Biochemist: The target is a serine-protein kinase from Clostridium acidurici, possibly one domain of it: MVDNIKLIISSEKDKIAGYMSTIRLTTSSIASNIGFDIDEIDDIKVSLGEACTNIIKHGLNEGEGKIEIEYNIYNDKLTIIVKDTGKGFDTSKIKDPNIEELNESGLGIFIIKSLMDEVNILSSDNNGTEIVMTKIKNV

The starting nanobody is: DVQLVESGGGLVQPGGSLRLSCAASESSRKLKLMAWYRQGPGEQRELVAVINLDGRAGYADSVKGRFTISRDNAKNMVYLLMSNLRPEDTAVYYCNRVYREPWGQGTQVTVSS

Backbone model:
Amino acid sequence: MVDNIKLIISSEKDKIAGYMSTIRLTTSSIASNIGFDIDEIDDIKVSLGEACTNIIKHGLNEGEGKIEIEYNIYNDKLTIIVKDTGKGFDTSKIKDPNIEELNESGLGIFIIKSLMDEVNILSSDNNGTEIVMTKIKNV
Amino acid sequence: DVQLVESGGGLVQPGGSLRLSCAASESSRKLKLMAWYRQGPGEQRELVAVINLDGRAGYADSVKGRFTISRDNAKNMVYLLMSNLRPEDTAVYYCNRVYREPWGQGTQVTVSS
């Protein structure tokens, strides 16, 4: 890991969506500096949008919201970690969400897994939800 | 850039069926993940179905069991077979490379008794 950037947005749940433009622009800038091409940057931006939407819709309590986006920057890859402070869910019951069972949060995860090279979802009742996704630069 | 042209919309009664088509201007190299979106009157555009290059598909809960997305990579075509249509399915339907500008003109689907 060469560099680290952390973006923390604390707002009401209904207002967090208004910051998505800021998140996307920040992500574009970081990915461009690593040297991702336009198609790779778009994959990262779409995936980040799905991850944030998933967390806003499913991970945050009504009336409260904190979303944390951490960028772990490498010479040849970018890892993005999206966290909430909301209620997690029992990870022992997570199936591979993108094979046969399709729902709204599963559809977003399907998209992320189709566009990113590595994806992990971590969640528990006490720790909220964390989506970890990595894009590896093609040379 | 890839151009996408939607077609196949129309007026249909509740319970009816339609098949939407999406013609892409370029080969499958840039079509790794393709999707159908829809936008109803005064509503935001929402994802309906998505299909990856090897034919695996995902669906929004509101359309599961009624809609089928498919693709023909040799023809650069993506399809949406809509069955058992309901009035709430009324919308302009868009084909897209998963939320990438520019959007096409879309094709209007109207479900009305």
């Amino acid at each position: 890991m060469v560099d680290n950037i952390k973006l923390i947005i604390s707002s009401e749940k209904d207002k967090i969506a208004g910051y998505m433009s800021t998140i996307r622009l920040t992500t574009s800038s970081i990915a461009s500096n690593i040297g991702f091409d336009i198609d790779e940057i778009d994959d990262i931006k779409v995936s980040l949008g799905e991850a944030c939407t998933n967390i806003i819709k499913h991970g945050l309590n009504e009336g409260e919201g904190k979303i944390e986006i951490e960028y772990n920057i490498y010479n040849d890859k970018l890892t993005i970690i999206v966290k909430d402070t909301g209620k997690g869910f029992d990870t022992s019951k997570i199936k591979d969400p993108n094979i046969e069972e399709l729902n709204e949060s599963g559809l977003g995860i399907f998209i992320i897994k189709s566009l990113m090279d590595e994806v992990n979802i971590l969640s528990s009742d006490n720790n909220g939800t964390e989506i970890v996704m990595t894009k590896i630069k093609n040379v | 850039d890839v151009q996408l042209v939607e077609s196949g919309g129309g007026l249909v009664q509740p319970g009816g069926s339609l098949r939407l088509s999406c013609a892409a201007s370029e080969s499958s190299r840039k079509l790794k993940l393709m999707a159908w979106y829809r936008q109803g009157p005064g509503e935001q555009r929402e994802l309906v179905a998505v299909i990856n290059l090897d034919g695996r598909a995902g669906y929004a809960d509101s359309v599961k069991g009624r809609f089928t997305i498919s693709r023909d990579n040799a023809k650069n075509m993506v399809y949406l077979l809509m069955s058992n249509l309901r009035p709430e399915d009324t919308a302009v339907y868009y084909c897209n490379r998963v939320y990438r500008e520019p959007w096409g003109q879309g094709t209007q689907v109207t479900v009305s008794s």

What does the site look like?

Structural biologist: Largely helical, with hydrophobic and acidic patches. Numbering each chain sequentially, binder Leu33, Leu47, Val50 and Val98 cover target Leu107, Phe110, Ile111 and Leu115. Binder Lys32 and Arg100 form salt bridges with target Asp43, and binder Arg97 with Asp39. The structures, and every verdict on binding, are computed rather than measured.

Biochemist: What does binder valine 50 to arginine do?

Structural biologist: The mutant ranks far worse. Val50, in CDR2, rests against target Leu107 and Phe110, and with arginine no reliable complex emerges. That hydrophobic surface probably cannot accommodate a long, charged side chain.

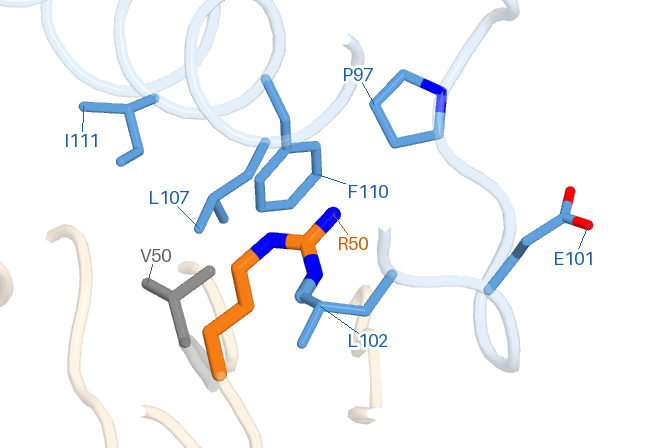
Valine 50 to arginine, with the old side chain gray, the new one orange, and target residues, including Leu107 and Phe110, blue. These views use one predicted model apiece and draw its polar contacts as dashes; the description keeps to bonds found in a majority of the models.

Biochemist: And arginine 56 to asparagine, glycine 58 to leucine and tyrosine 99 to arginine?

Structural biologist: Predicted affinity increases, making this the incumbent, the design that subsequent substitutions build on. Position 56 keeps touching target Phe110. Leu58 lies against target Glu100, Leu102 and Phe110, a surface glycine hardly reaches. In CDR3, Tyr99 only grazes target Val46, whereas Arg99 contacts Val46 and Ile111 and pairs with Glu50. Both gains plausibly help, but the pose also shifts, so credit cannot be assigned.

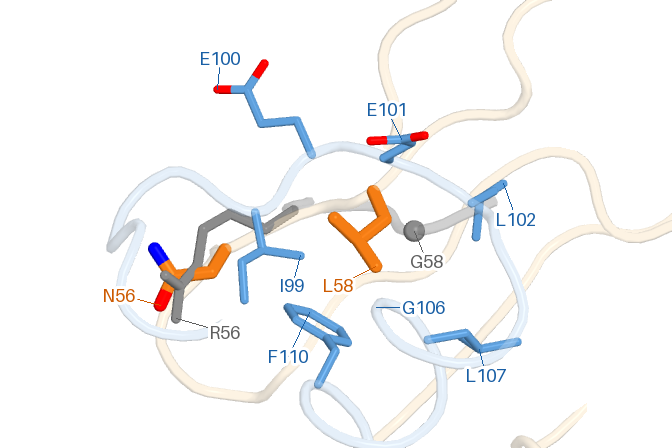
Glycine 58 to leucine and arginine 56 to asparagine, near target Leu102 and Phe110.

Biochemist: What about lysine 32 to leucine?

Structural biologist: It ranks better and is carried forward. This CDR1 position keeps its contact with target Leu115 and gives up the Asp43 salt bridge, but no longer holds a positive charge near target Lys135. Less repulsion and a hydrophobic partner for Leu115 probably outweigh the loss.

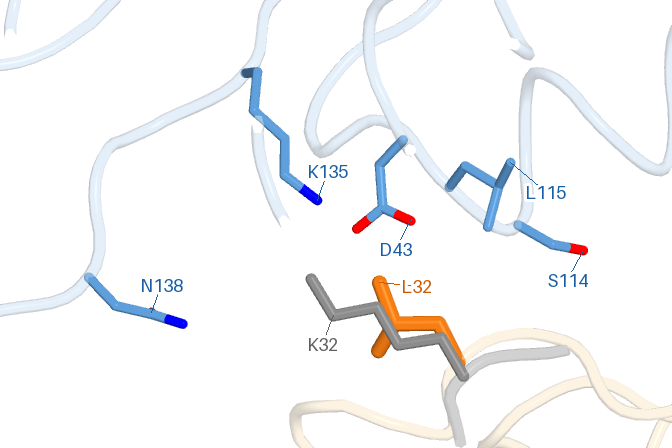
Lysine 32 to leucine, near target Asp43, Leu115 and Lys135.

Biochemist: Arginine 29 to histidine, leucine 58 to proline and arginine 100 to glutamate?

Structural biologist: Predicted affinity decreases. Binder Arg100 pairs with target Asp42 and Asp43, whereas glutamate sets a like charge beside Asp42, a likely penalty. However, His29 also loses a hydrogen bond to target Asn138, and Pro58 loses touch with target Leu107.

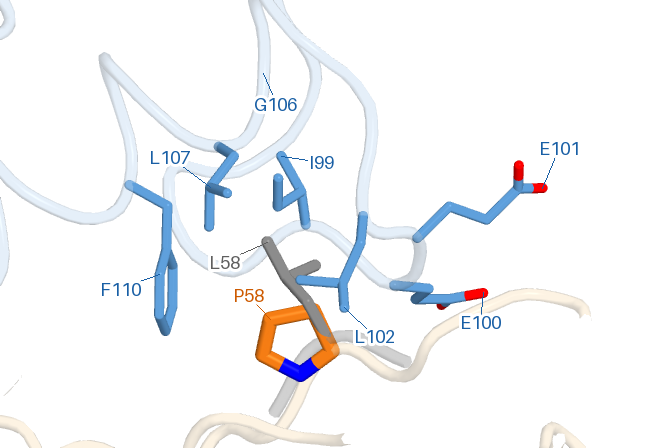
Leucine 58 to proline, near target Leu102, Leu107 and Phe110.

Biochemist: How about arginine 29 to glutamine, leucine 33 to glutamine and alanine 57 to isoleucine?

Structural biologist: That ranks far worse, with no dependable placement on the target. Binder Leu33 nestles among target Phe110, Ile111, Ser114 and Leu115, so a polar amide there is a plausible culprit, though it is not tested alone.

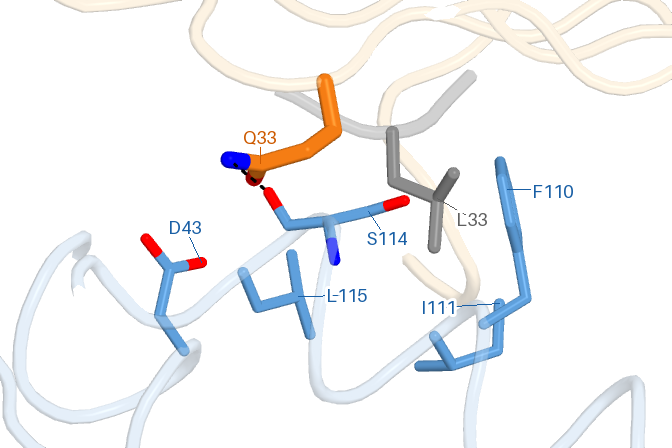
Leucine 33 to glutamine, near target Phe110, Ile111 and Leu115.

Biochemist: Lysine 30 to proline, leucine 33 to isoleucine, alanine 57 to threonine and valine 98 to proline?

Structural biologist: This mutant ranks better and becomes the incumbent. Ile33 keeps leucine's partners, Pro98 still meets target Ile111, and Thr57 stays peripheral. Binder positions 30 and 97 lose their salt bridges to target Asp39, while binder Arg29 gains one with Asp37 and binder Asn52 settles against Ser114. The contacts don't clearly explain the gain; perhaps the prolines stiffen their loops.

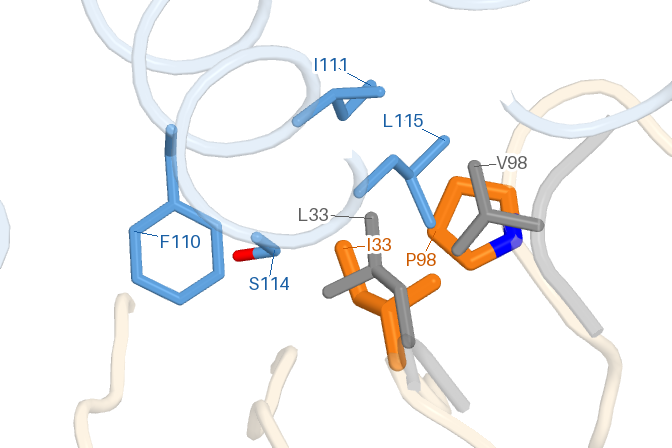
Leucine 33 to isoleucine and valine 98 to proline, near target Ile111 and Leu115.

Biochemist: What of leucine 32 to isoleucine, asparagine 56 to leucine, arginine 99 to glycine and arginine 100 to lysine?

Structural biologist: Modelled affinity decreases sharply. Gly99 abandons target Val46, Glu50 and Ile111, Lys100 bridges only to target Asp42, and Leu56 cannot keep asparagine's hydrogen bond to target Asn98. Ile32 still touches target Leu115, so the other losses look more important.

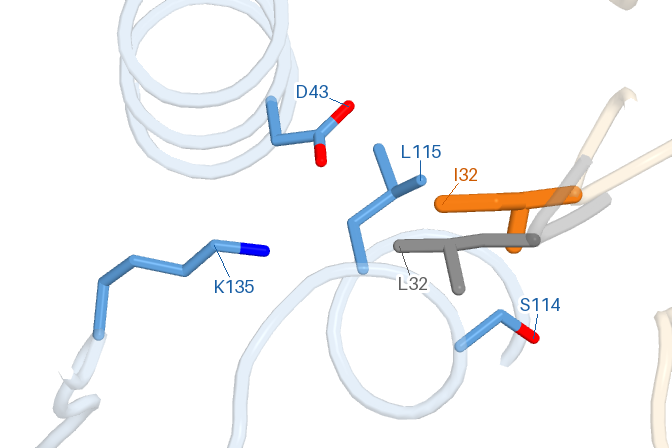
Leucine 32 to isoleucine, near target Ser114 and Leu115.

Biochemist: Threonine 57 to aspartate, leucine 58 to proline, tyrosine 59 to phenylalanine and arginine 100 to proline?

Structural biologist: The mutant ranks far worse, and its position on the target is uncertain. It removes the arginine that pairs with target Asp42 and Asp43 and the leucine covering Leu102 and Phe110. These prolines may also distort the backbone.

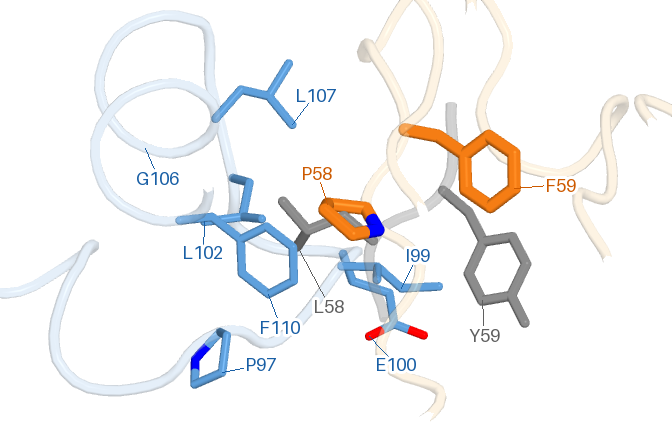
Leucine 58 to proline and tyrosine 59 to phenylalanine, near target Glu100, Leu102 and Phe110.

Biochemist: And arginine 29 to valine, isoleucine 33 to leucine, asparagine 56 to tyrosine and leucine 58 to aspartate?

Structural biologist: There is a large decrease in predicted affinity. Asp58 lets go of target Leu102 and Phe110, as might be expected of a carboxylate facing nonpolar groups. Val29 also loses the bridge to target Asp37, Tyr56 the hydrogen bond to target Asn98, and Leu33 the contact with target Leu115.

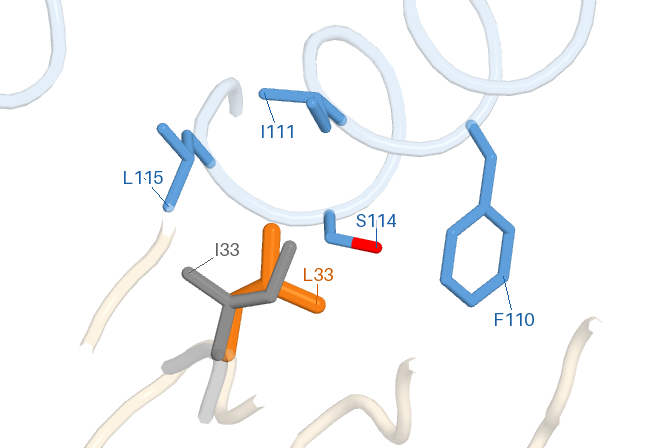
Isoleucine 33 to leucine, near target Phe110, Ile111 and Leu115.

Biochemist: Leucine 53 to isoleucine, asparagine 56 to glycine, leucine 58 to lysine and proline 98 to isoleucine?

Structural biologist: Together they rank far worse. Gly56 forfeits the hydrogen bond to target Asn98, and Lys58 trades target Leu102 for Leu107, bringing charge to a hydrophobic patch. Ile98 reaches target Val46, but binder Arg99 loses that contact. Position 53 stays off the interface.

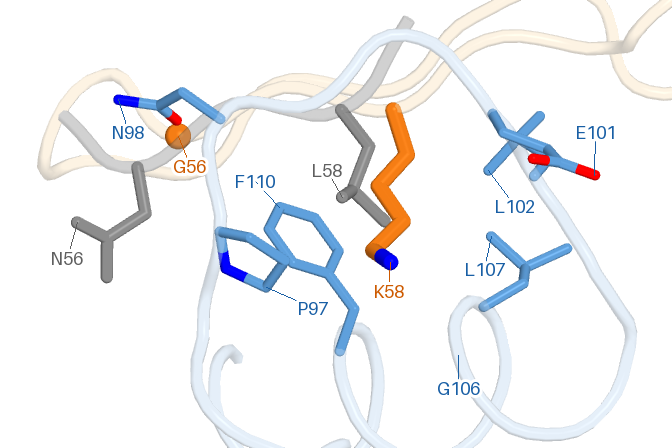
Leucine 58 to lysine and asparagine 56 to glycine, near target Asn98, Leu107 and Phe110.

Biochemist: What about arginine 29 to tyrosine, asparagine 52 to tyrosine, leucine 58 to glutamine and tyrosine 59 to methionine?

Structural biologist: Computed affinity decreases steeply, and no trustworthy arrangement appears. Binder Asn52 sits against target Phe110 and hydrogen-bonds to Ser114, where tyrosine may be too bulky. Losing Arg29's charge and making position 58 polar could also contribute.

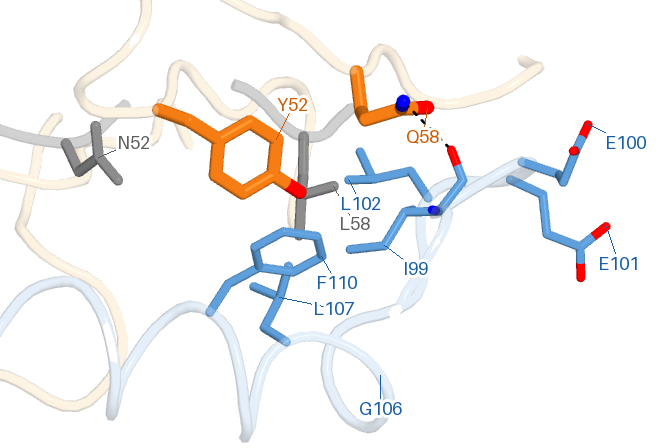
Leucine 58 to glutamine and asparagine 52 to tyrosine, near target Leu102 and Phe110.

Biochemist: Leucine 32 to threonine, leucine 58 to phenylalanine and tyrosine 59 to asparagine?

Structural biologist: This ranks far worse. Yet Thr32 retains target Leu115, and Phe58 adds target Leu107 to leucine's partners. Position 59 loses only glancing contacts, and binder Pro98 leaves target Ile111. These changes hardly explain so large a drop.

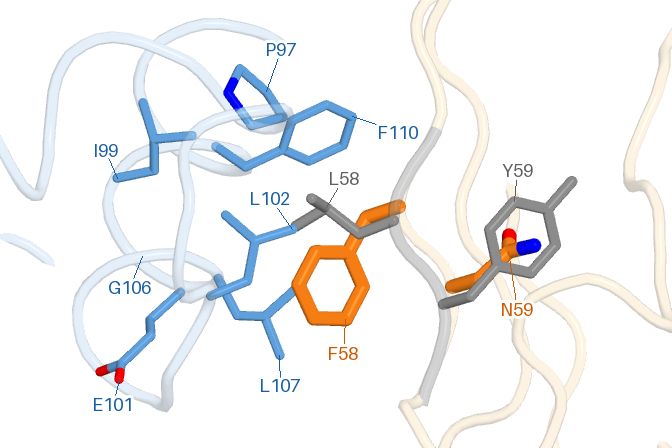
Leucine 58 to phenylalanine and tyrosine 59 to asparagine, near target Leu102, Leu107 and Phe110.

Biochemist: And leucine 32 to isoleucine, isoleucine 33 to proline, threonine 57 to leucine and arginine 99 to histidine?

Structural biologist: Predicted affinity decreases greatly. Pro33 loses target Phe110 and Ile111, while His99 loses target Val46 and swaps the Glu50 salt bridge for a hydrogen bond. Binder Asn52 also parts from target Ser114, so the damage seems widespread.

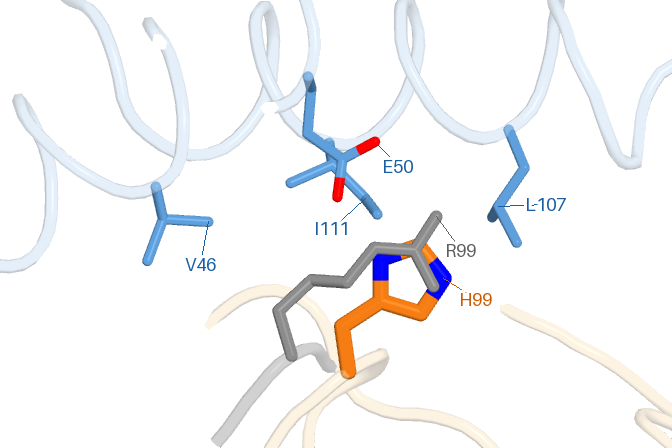
Arginine 99 to histidine, near target Val46, Glu50 and Ile111.

Biochemist: What does arginine 99 to isoleucine do alone?

Structural biologist: It ranks worse. Isoleucine still touches target Val46, Glu50 and Ile111 but cannot form the salt bridge, which suggests that arginine's charge matters beyond its packing.

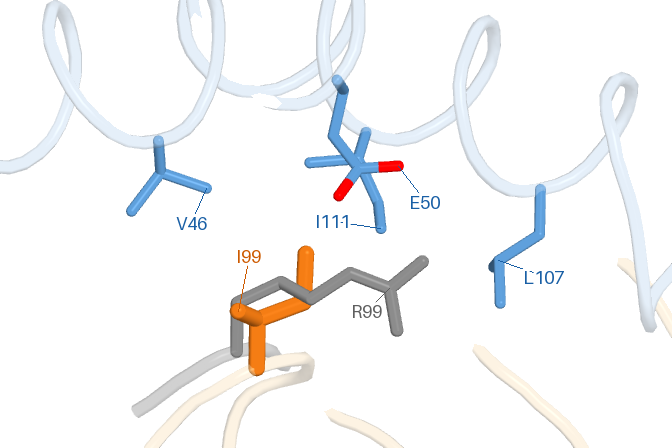
Arginine 99 to isoleucine, near target Val46, Glu50 and Ile111.

Biochemist: Isoleucine 33 to leucine, threonine 57 to alanine, leucine 58 to glycine and arginine 99 to tyrosine?

Structural biologist: Restoring these starting residues ranks far worse. Gly58 loses target Leu102 and merely brushes Phe110, and Leu33 loses Phe110. Tyr99 leaves target Ile111 and offers Glu50 only a hydrogen bond. The hydrophobic patch appears less well covered.

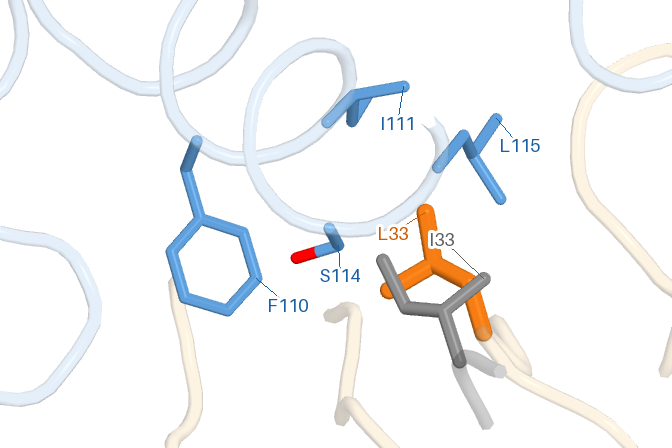
Isoleucine 33 to leucine, near target Phe110, Ser114 and Leu115.

Biochemist: And arginine 99 to tyrosine by itself?

Structural biologist: Modelled affinity decreases, though less than in that combination. Tyrosine keeps target Val46, Glu50 and Ile111 as neighbours, but its neutral hydrogen bond to Glu50 apparently cannot replace an ion pair.

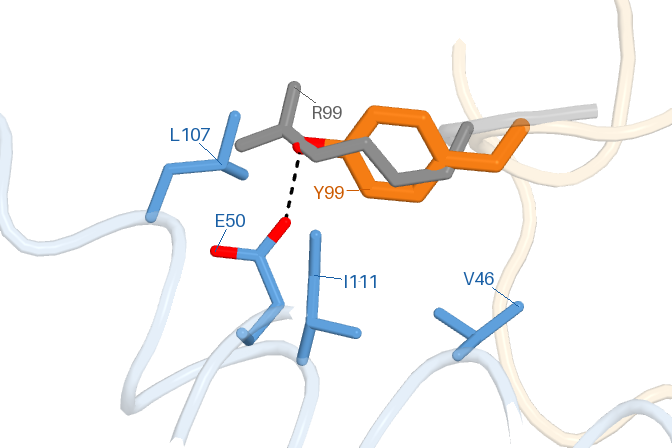
Arginine 99 to tyrosine, near target Val46, Glu50 and Ile111.

Biochemist: Isoleucine 33 to threonine, threonine 57 to alanine, leucine 58 to phenylalanine and arginine 99 to lysine?

Structural biologist: The mutant ranks far worse, without a convincing complex to inspect. Thr33 would put a hydroxyl by target Phe110 and Ile111, Phe58 adds bulk, and Lys99 keeps the charge but lacks arginine's reach. Any of these could matter.

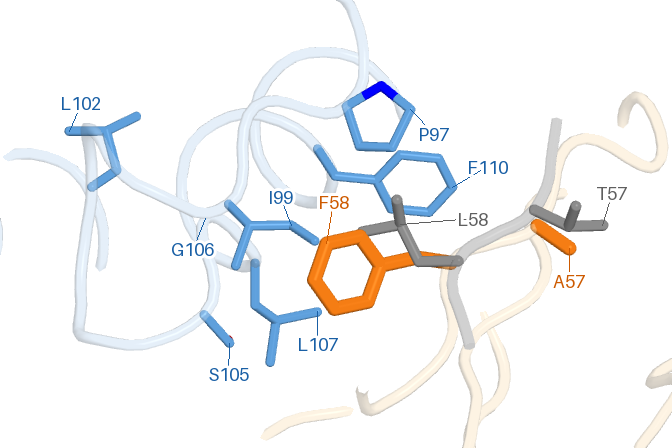
Leucine 58 to phenylalanine and threonine 57 to alanine, near target Ile99, Leu102 and Phe110.

Biochemist: Which design is best overall?

Structural biologist: The incumbent, which ranks far better than the start and has a confidently predicted interface: DVQLVESGGGLVQPGGSLRLSCAASESSRPLLIMAWYRQGPGEQRELVAVINLDGNTLYADSVKGRFTISRDNAKNMVYLLMSNLRPEDTAVYYCNRPRREPWGQGTQVTVSS

It carries Pro30, Leu32, Ile33, Asn56, Thr57, Leu58, Pro98 and Arg99.

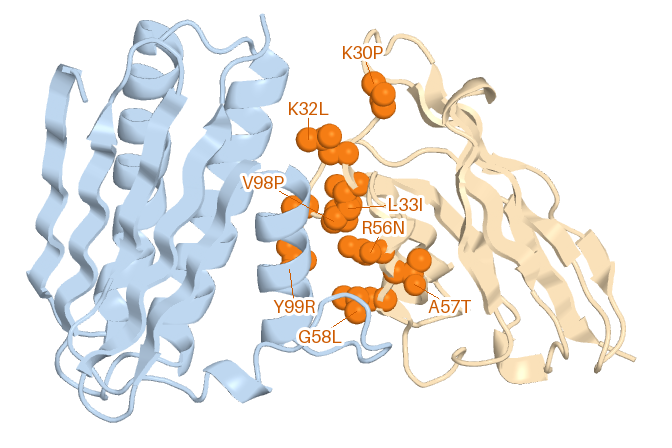
The final complex, with the target pale blue, the binder pale orange and side chains differing from the start as orange spheres.

Biochemist: So what does this target want from a binder?

Structural biologist: The predictions favor a nonpolar centre: binder Leu32, Ile33, Leu47, Val50, Leu58 and Pro98 over target Leu102, Leu107, Phe110, Ile111 and Leu115. Beside it, small amides at binder positions 52 and 56 hydrogen-bond to target Ser114 and Asn98. Binder arginines meet the target's acids: Arg29 with Asp37, Arg99 with Glu50, and Arg100 with Asp42 and Asp43.

Single substitutions argue against arginine at binder position 50, lysine at 32, and uncharged isoleucine or tyrosine at 99. Less directly, combined mutants disfavor polar residues or proline at 33, replacing Leu58, and an acid at 100. Positive charge is favored where it faces the target's carboxylates, away from its hydrophobic patch and Lys135.